Biochemist: The target is a helix-turn-helix transcriptional regulator from Eubacteriales: MQINKLKARMIEQGYTQRRLADSMGITVQTLNSKINGRSVFSLNEAISISKILDIKNPEEIFFTSTSQKCNDMS

The starting binder is a nanobody: EVKLVESGGGLVQPGGSLRLSCAASGSSVRLLVMGWYRQTPGKQRDLVADIASNGNIIYGDSVKGRFTISRDNTKNTVYLQMNSLKPEDTAVYYCYGGTLDNNEYWGQGTQVTVSS

Predicted complex (target, then binder):
């Protein structure tokens, strides 16, 4: 996940973690854990965030090669 | 360290107006969102209005069309113009400031009472 791109988009759209969590229907603590990489976004959550923040290419944020990859199993 | 200092609350008759102000001071911390929440005894704080540094505004449904929020980014100050006040608007109003990284700051609260 490209966390810096997500944070930049949140700034562009004027969303704090509280605003985004409220719009997603989750707690701010849950969102913070996912943003900080302590847990992963589900597909449904990635779709919801992309609708809220008007992200045209969610794969550039959620499914890119980063320090955290979904295929890193160890 | 961010400090939020509120002013402008008080007692007003139904249909009246009040203007709230809140200044953020004492820090270089950038507040992405500033705004106002309100709370009545025994209930959770509800969003009244907030405004992002880019000007994006969200209003609570019960205040749309009656309240206007504005922000001066150079002074780190947010204003709430409350018109057509109703008894149900009676609450403690808290200034709010939020950062991207889940740091949240709250004012001390100012009482707004709408009563005849």
């Amino acid at each position: 996940m490209q966390i810096n791109k997500l944070k930049a988009r949140m700034i562009e759209q004027g969303y704090t973690q509280r605003r985004l969590a409220d719009s997603m229907g989750i707690t701010v603590q849950t969102l913070n854990s996912k943003i900080n990489g302590r847990s992963v976004f589900s597909l449904n959550e990635a779709i919801s965030i992309s609708k809220i923040l008007d992200i045209k290419n969610p794969e550039e944020i959620f499914f890119t090669s980063t320090s955290q990859k979904c295929n890193d199993m160890s | 360290e961010v400090k939020l200092v509120e002013s402008g609350g008080g007692l007003v008759q139904p249909g009246g107006s009040l203007r709230l102000s809140c200044a953020a001071s004492g820090s270089s911390v950038r507040l992405l969102v500033m705004g106002w929440y309100r709370q009545t005894p025994g209930k959770q704080r509800d969003l009244v209005a907030d405004i992002a540094s880019n000007g994006n505004i969200i209003y609570g449904d019960s205040v749309k069309g009656r309240f206007t929020i504005s922000r001066d980014n150079t002074k780190n100050t947010v204003y709430l113009q409350m018109n057509s006040l109703k008894p149900e608007d009676t609450a403690v109003y808290y200034c709010y400031g939020g950062t991207l990284d889940n740091n949240e700051y709250w004012g001390q609260g100012t009482q707004v009472t709408v009563s005849s």

Where do they meet?

Structural biologist: Around target residues Ile11 to Ser23, two helical stretches joined by a loop of Gly14, Tyr15 and Thr16. All three of the nanobody's CDR loops touch the target. Numbering runs sequentially along each chain, without an antibody scheme. Every structure and effect on binding here comes from computation rather than experiment.

Biochemist: What happens with binder Ile51 to Val plus Leu100 to Gln?

Structural biologist: Ile51 in CDR2 grazes target Arg19. Leu100 in CDR3 lies against target Lys7, Met10 and Ile11, its backbone hydrogen-bonding to Gln17. Predicted affinity rises, and this mutant becomes the parent for further changes. Val51 has no stable contact, and Gln100 keeps only target Ile11. Binder Asn102 gains a hydrogen bond to the target's Gln17 backbone, while binder Asp101 loses its salt bridge to target Lys7. These contacts don't clearly explain the gain.

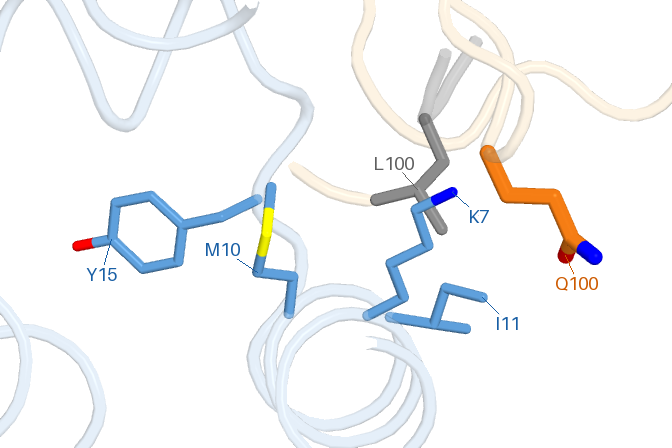
Leu100 to Gln near target Lys7, Met10 and Ile11, with the old side chain gray, the new one orange and target residues blue. The close-ups each come from a single predicted structure, whose polar contacts are dashed; only those that persist from model to model count as bonds in the text.

Biochemist: And Gly98 to Tyr, in CDR3?

Structural biologist: Gly98 just brushes target Thr16. The predicted effect is strongly negative, so glycine stays. The mutant cannot be placed reliably on the target, perhaps because there is no room for a ring.

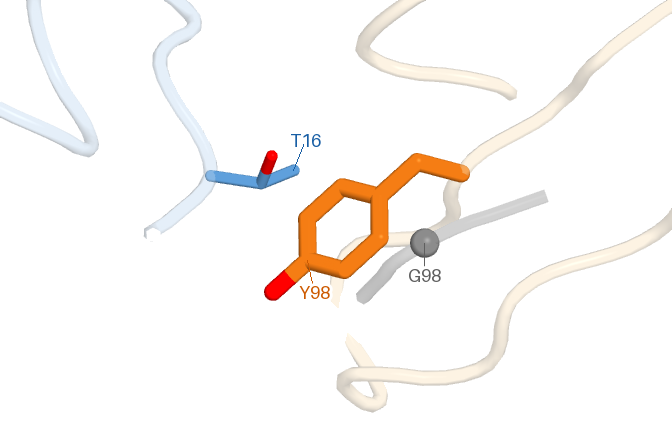
Gly98 to Tyr beside target Thr16.

Biochemist: What about Asn56 to Val with Ile57 to Val, in CDR2?

Structural biologist: Asn56 hydrogen-bonds through its backbone to target Arg19, which Ile57 hardly reaches. The pair is predicted to be harmful and is dropped. Both contacts persist, and binder Tyr37 and Trp106 now meet target Arg18, so the contacts leave the decline unexplained.

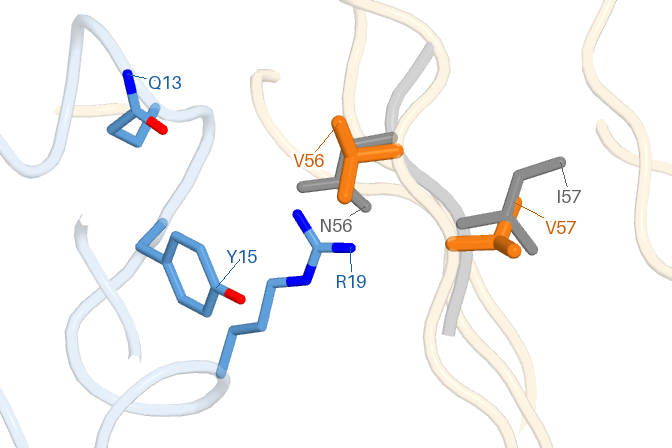
Asn56 to Val and Ile57 to Val, with target Gln13, Tyr15 and Arg19.

Biochemist: How does Leu32 to Val fare?

Structural biologist: Leu32 in CDR1 covers the target's Gly14, Tyr15 and Thr16. Predicted affinity falls sharply, and leucine is retained. No dependable binding geometry emerges. Valine is shorter and branches nearer the backbone, so it probably cannot span that loop.

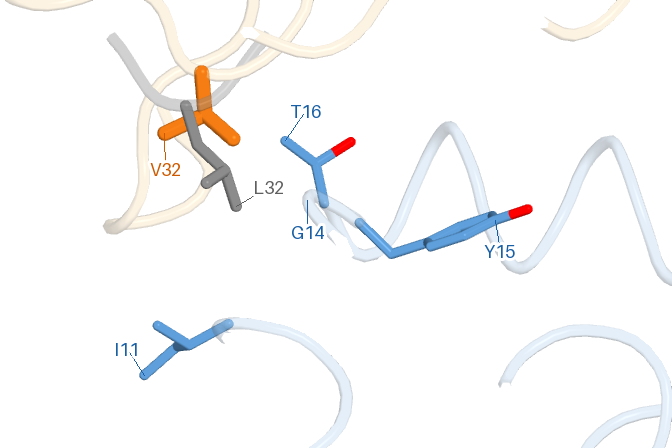
Leu32 to Val, with target Ile11, Gly14, Tyr15 and Thr16.

Biochemist: And next door, Val33 to Ser?

Structural biologist: Val33 rests on target Thr16. The predicted effect is negative, so the parent stands. The mutant's placement is uncertain, but serine may offer too little nonpolar surface to the threonine.

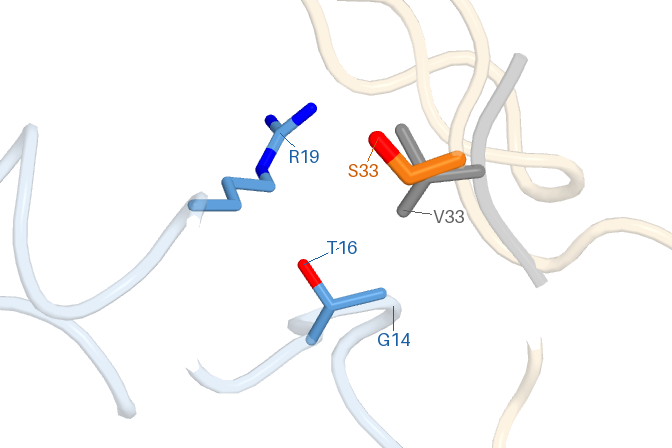
Val33 to Ser near target Gly14, Thr16 and Arg19.

Biochemist: What of Asn54 to His together with Asn56 to Tyr?

Structural biologist: Asn54 in CDR2 skims target Glu12, Gln13 and Gly14, and Asn56 has its backbone bond to target Arg19. Predicted affinity falls, and neither change is kept. There is no trustworthy model of the complex. The rings may crowd this edge, though either could be responsible.

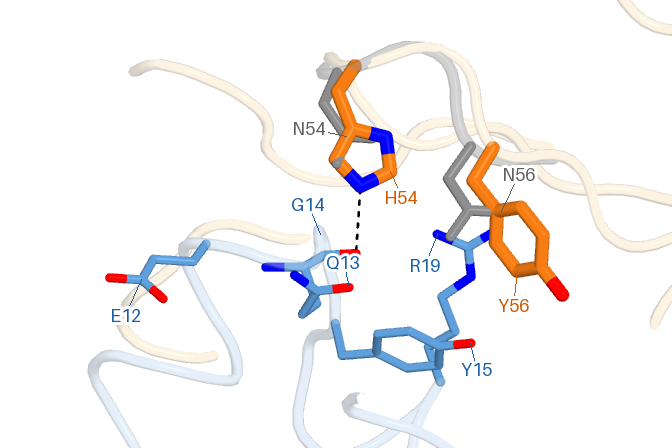
Asn54 to His and Asn56 to Tyr, with target Glu12 through Tyr15 and Arg19.

Biochemist: Suppose Val33 to Ile comes with Asn56 to Ser?

Structural biologist: The old residues contact target Thr16 and Arg19, respectively. The combination is predicted to be harmless but no real help, so the parent is unchanged. Ile33 touches both target residues, and Ser56 adds a side-chain hydrogen bond to target Arg19. Both changes could be neutral, or they could cancel.

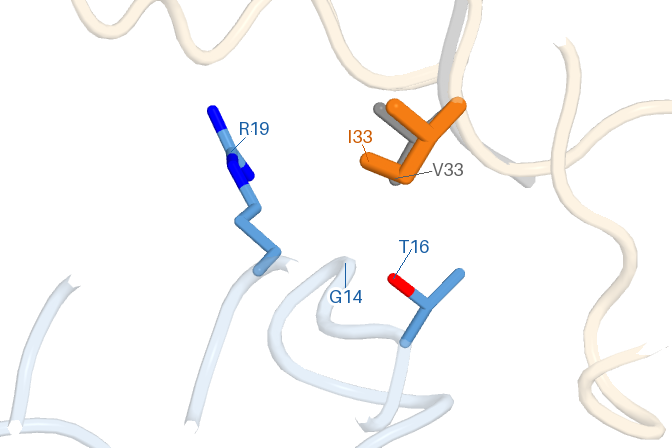
Val33 to Ile near target Gly14, Thr16 and Arg19.

Biochemist: And Leu32 to Phe with Ile57 to Trp?

Structural biologist: Leu32 sits on the target loop, while Ile57 only grazes target Arg19. This mutant is predicted to be harmful and is set aside. Its position on the target is unresolved; either aromatic group might be too bulky.

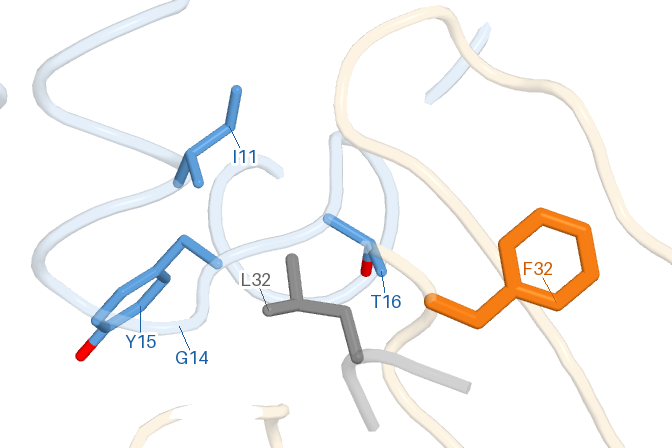
Leu32 to Phe, with target Ile11, Gly14, Tyr15 and Thr16.

Biochemist: What does Asn102 to Asp do?

Structural biologist: Asn102 in CDR3 leans on target Gln17 and hydrogen-bonds to its backbone. The predicted effect is positive, and Asp102 joins the parent. It keeps both contacts and adds a hydrogen bond to the glutamine's side chain. A carboxylate offers two acceptor oxygens in much the same shape, which likely suits that residue's donors.

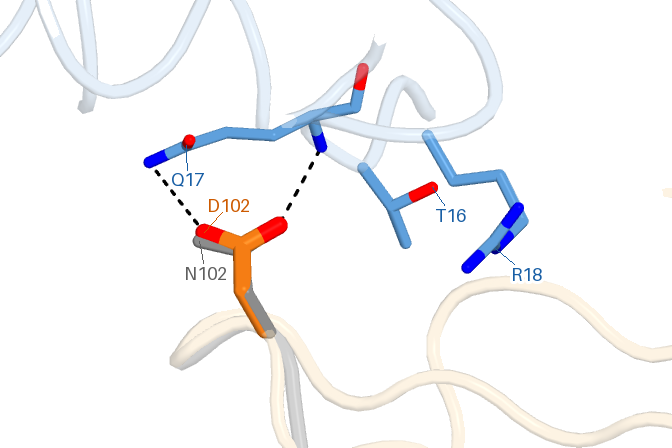
Asn102 to Asp beside target Thr16, Gln17 and Arg18.

Biochemist: How about Asp50 to Gln?

Structural biologist: Asp50 in CDR2 lies against target Arg19 and forms a salt bridge with it. Predicted affinity falls steeply, so aspartate remains. No convincing complex is found. Neutral glutamine cannot balance the arginine's charge, which is the likely cause.

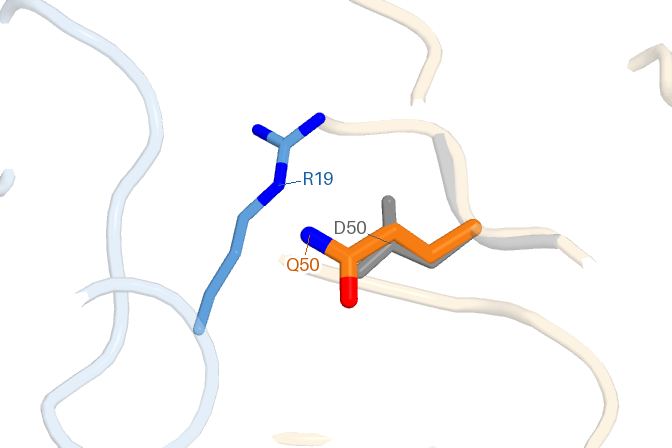
Asp50 to Gln near target Arg19, with the mutant overlaid on the parent's pose.

Biochemist: And Asn54 to Arg?

Structural biologist: Asn54 has only glancing contact with target Glu12 through Gly14. Predicted affinity is about level, and the change is not adopted. Arg54 hydrogen-bonds to the target's Glu12 backbone, but restraining such a flexible side chain may cost what the bond provides.

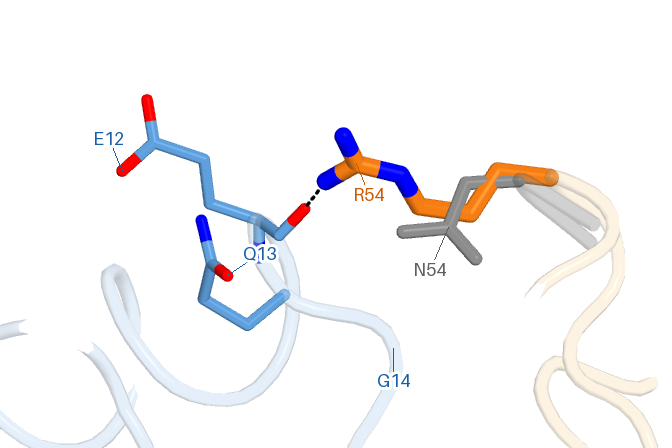
Asn54 to Arg, with target Glu12, Gln13 and Gly14.

Biochemist: What about Asn56 to Ser alone?

Structural biologist: In this parent, Asn56 hydrogen-bonds to the target's Gln13 backbone and, through its own backbone, to target Arg19. The change is predicted to be helpful and is carried forward. Ser56 gives up the first bond but holds the arginine with both backbone and hydroxyl, apparently a good trade. Ile33 may have masked this benefit earlier, although the parent also differed.

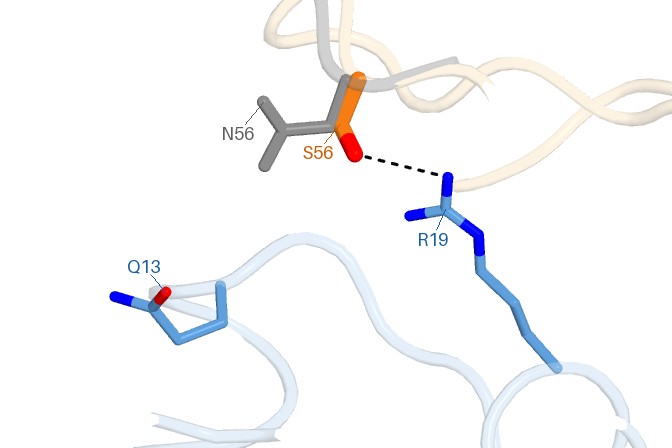
Asn56 to Ser near target Gln13 and Arg19.

Biochemist: And Leu31 to Phe with Asn103 to Ile?

Structural biologist: Neither Leu31 in CDR1 nor Asn103 in CDR3 touches the target consistently. Predicted affinity rises, and both changes enter the parent. The new residues make no lasting target contact either. An effect on loop shape is conceivable, but the contacts give no explanation, and neither change can be credited alone.

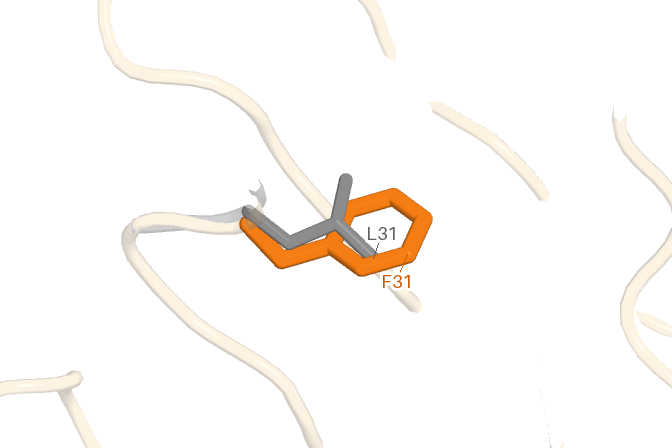
Leu31 to Phe, with no target residue close enough to draw.

Biochemist: What follows from Ser56 to Arg?

Structural biologist: Ser56 makes its backbone and hydroxyl bonds to target Arg19. The change is predicted to be very harmful, so serine stays. Arg56 keeps the backbone bond and hydrogen-bonds to target Gln13, but loses the side-chain bond to target Arg19. Placing a large positive group beside another probably adds to the cost.

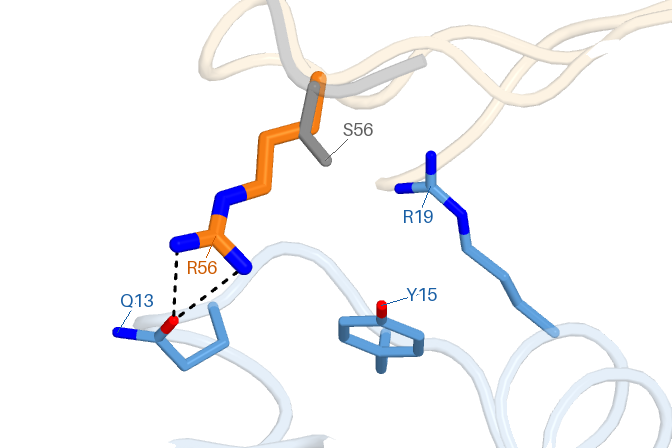
Ser56 to Arg, with target Gln13, Tyr15 and Arg19.

Biochemist: How do Asp102 to Met and Glu104 to Pro fare together?

Structural biologist: Asp102 hydrogen-bonds to target Gln17, while Glu104, also in CDR3, lies along target Arg18 in a salt bridge. The predicted effect is large and negative, so both acids are kept. Met102 touches target Met10, Thr16 and Gln17 without hydrogen bonds, and Pro104 has no persistent contact. Lost polar pairing is a plausible cause, and proline may also distort the loop.

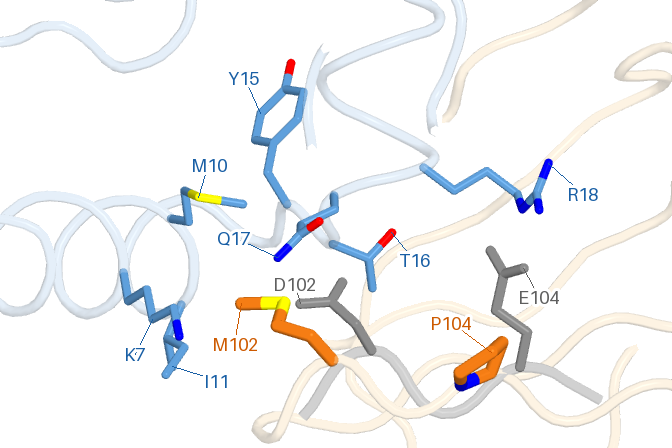
Asp102 to Met and Glu104 to Pro, with target residues including Met10, Thr16, Gln17 and Arg18.

Biochemist: And Val33 to Arg?

Structural biologist: Val33 now nestles against target Thr16 and Arg19. Predicted affinity falls markedly, leaving the parent in place. The mutant has no well-defined bound position. Arginine is probably too long here and may repel target Arg19.

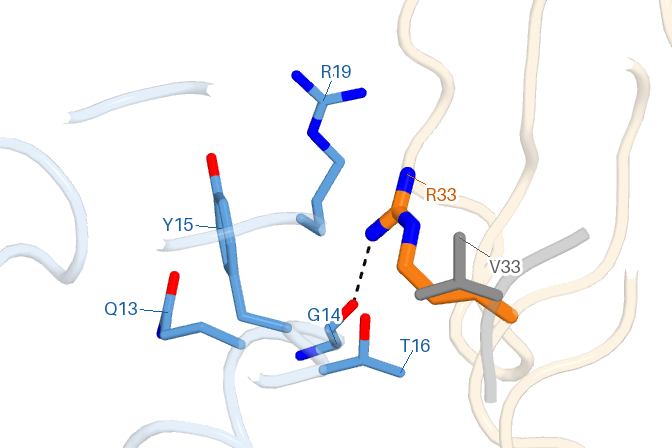
Val33 to Arg, with target Gln13 through Thr16 and Arg19.

Biochemist: Which design comes out best overall?

Structural biologist: The one carrying Phe31, Val51, Ser56, Gln100, Asp102 and Ile103. Its interface is modelled with confidence, and its predicted binding is far better than the starting nanobody's: EVKLVESGGGLVQPGGSLRLSCAASGSSVRFLVMGWYRQTPGKQRDLVADVASNGSIIYGDSVKGRFTISRDNTKNTVYLQMNSLKPEDTAVYYCYGGTQDDIEYWGQGTQVTVSS

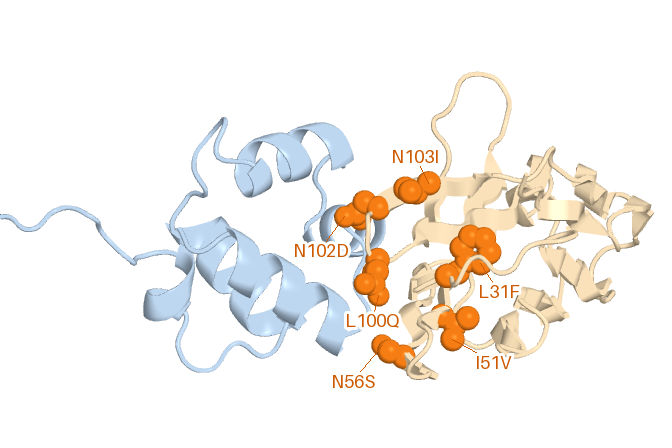
The final complex, with the target pale blue, the binder pale orange and side chains that differ from the start as orange spheres.

Biochemist: So what does this target want from a binder?

Structural biologist: The predictions favor acidic partners along one target helix: binder Asp50 for target Arg19, Glu104 for target Arg18, and Asp102 for target Gln17. A small hydroxyl side chain at binder position 56 also suits target Arg19. Over the target loop they favor moderately sized aliphatic residues, binder Leu32 and Val33, with glycine at 98.

In the final model, binder Tyr37, Tyr96 and Trp106 also flank target Arg18, while binder Ala52 and Ile58 meet the loop, though no mutant tests these positions.

The predictions argue against removing the charge at binder position 50, shortening 32, making 33 polar, putting a large ring at 98, or placing arginine at 33 or 56 beside the target's own Arg19.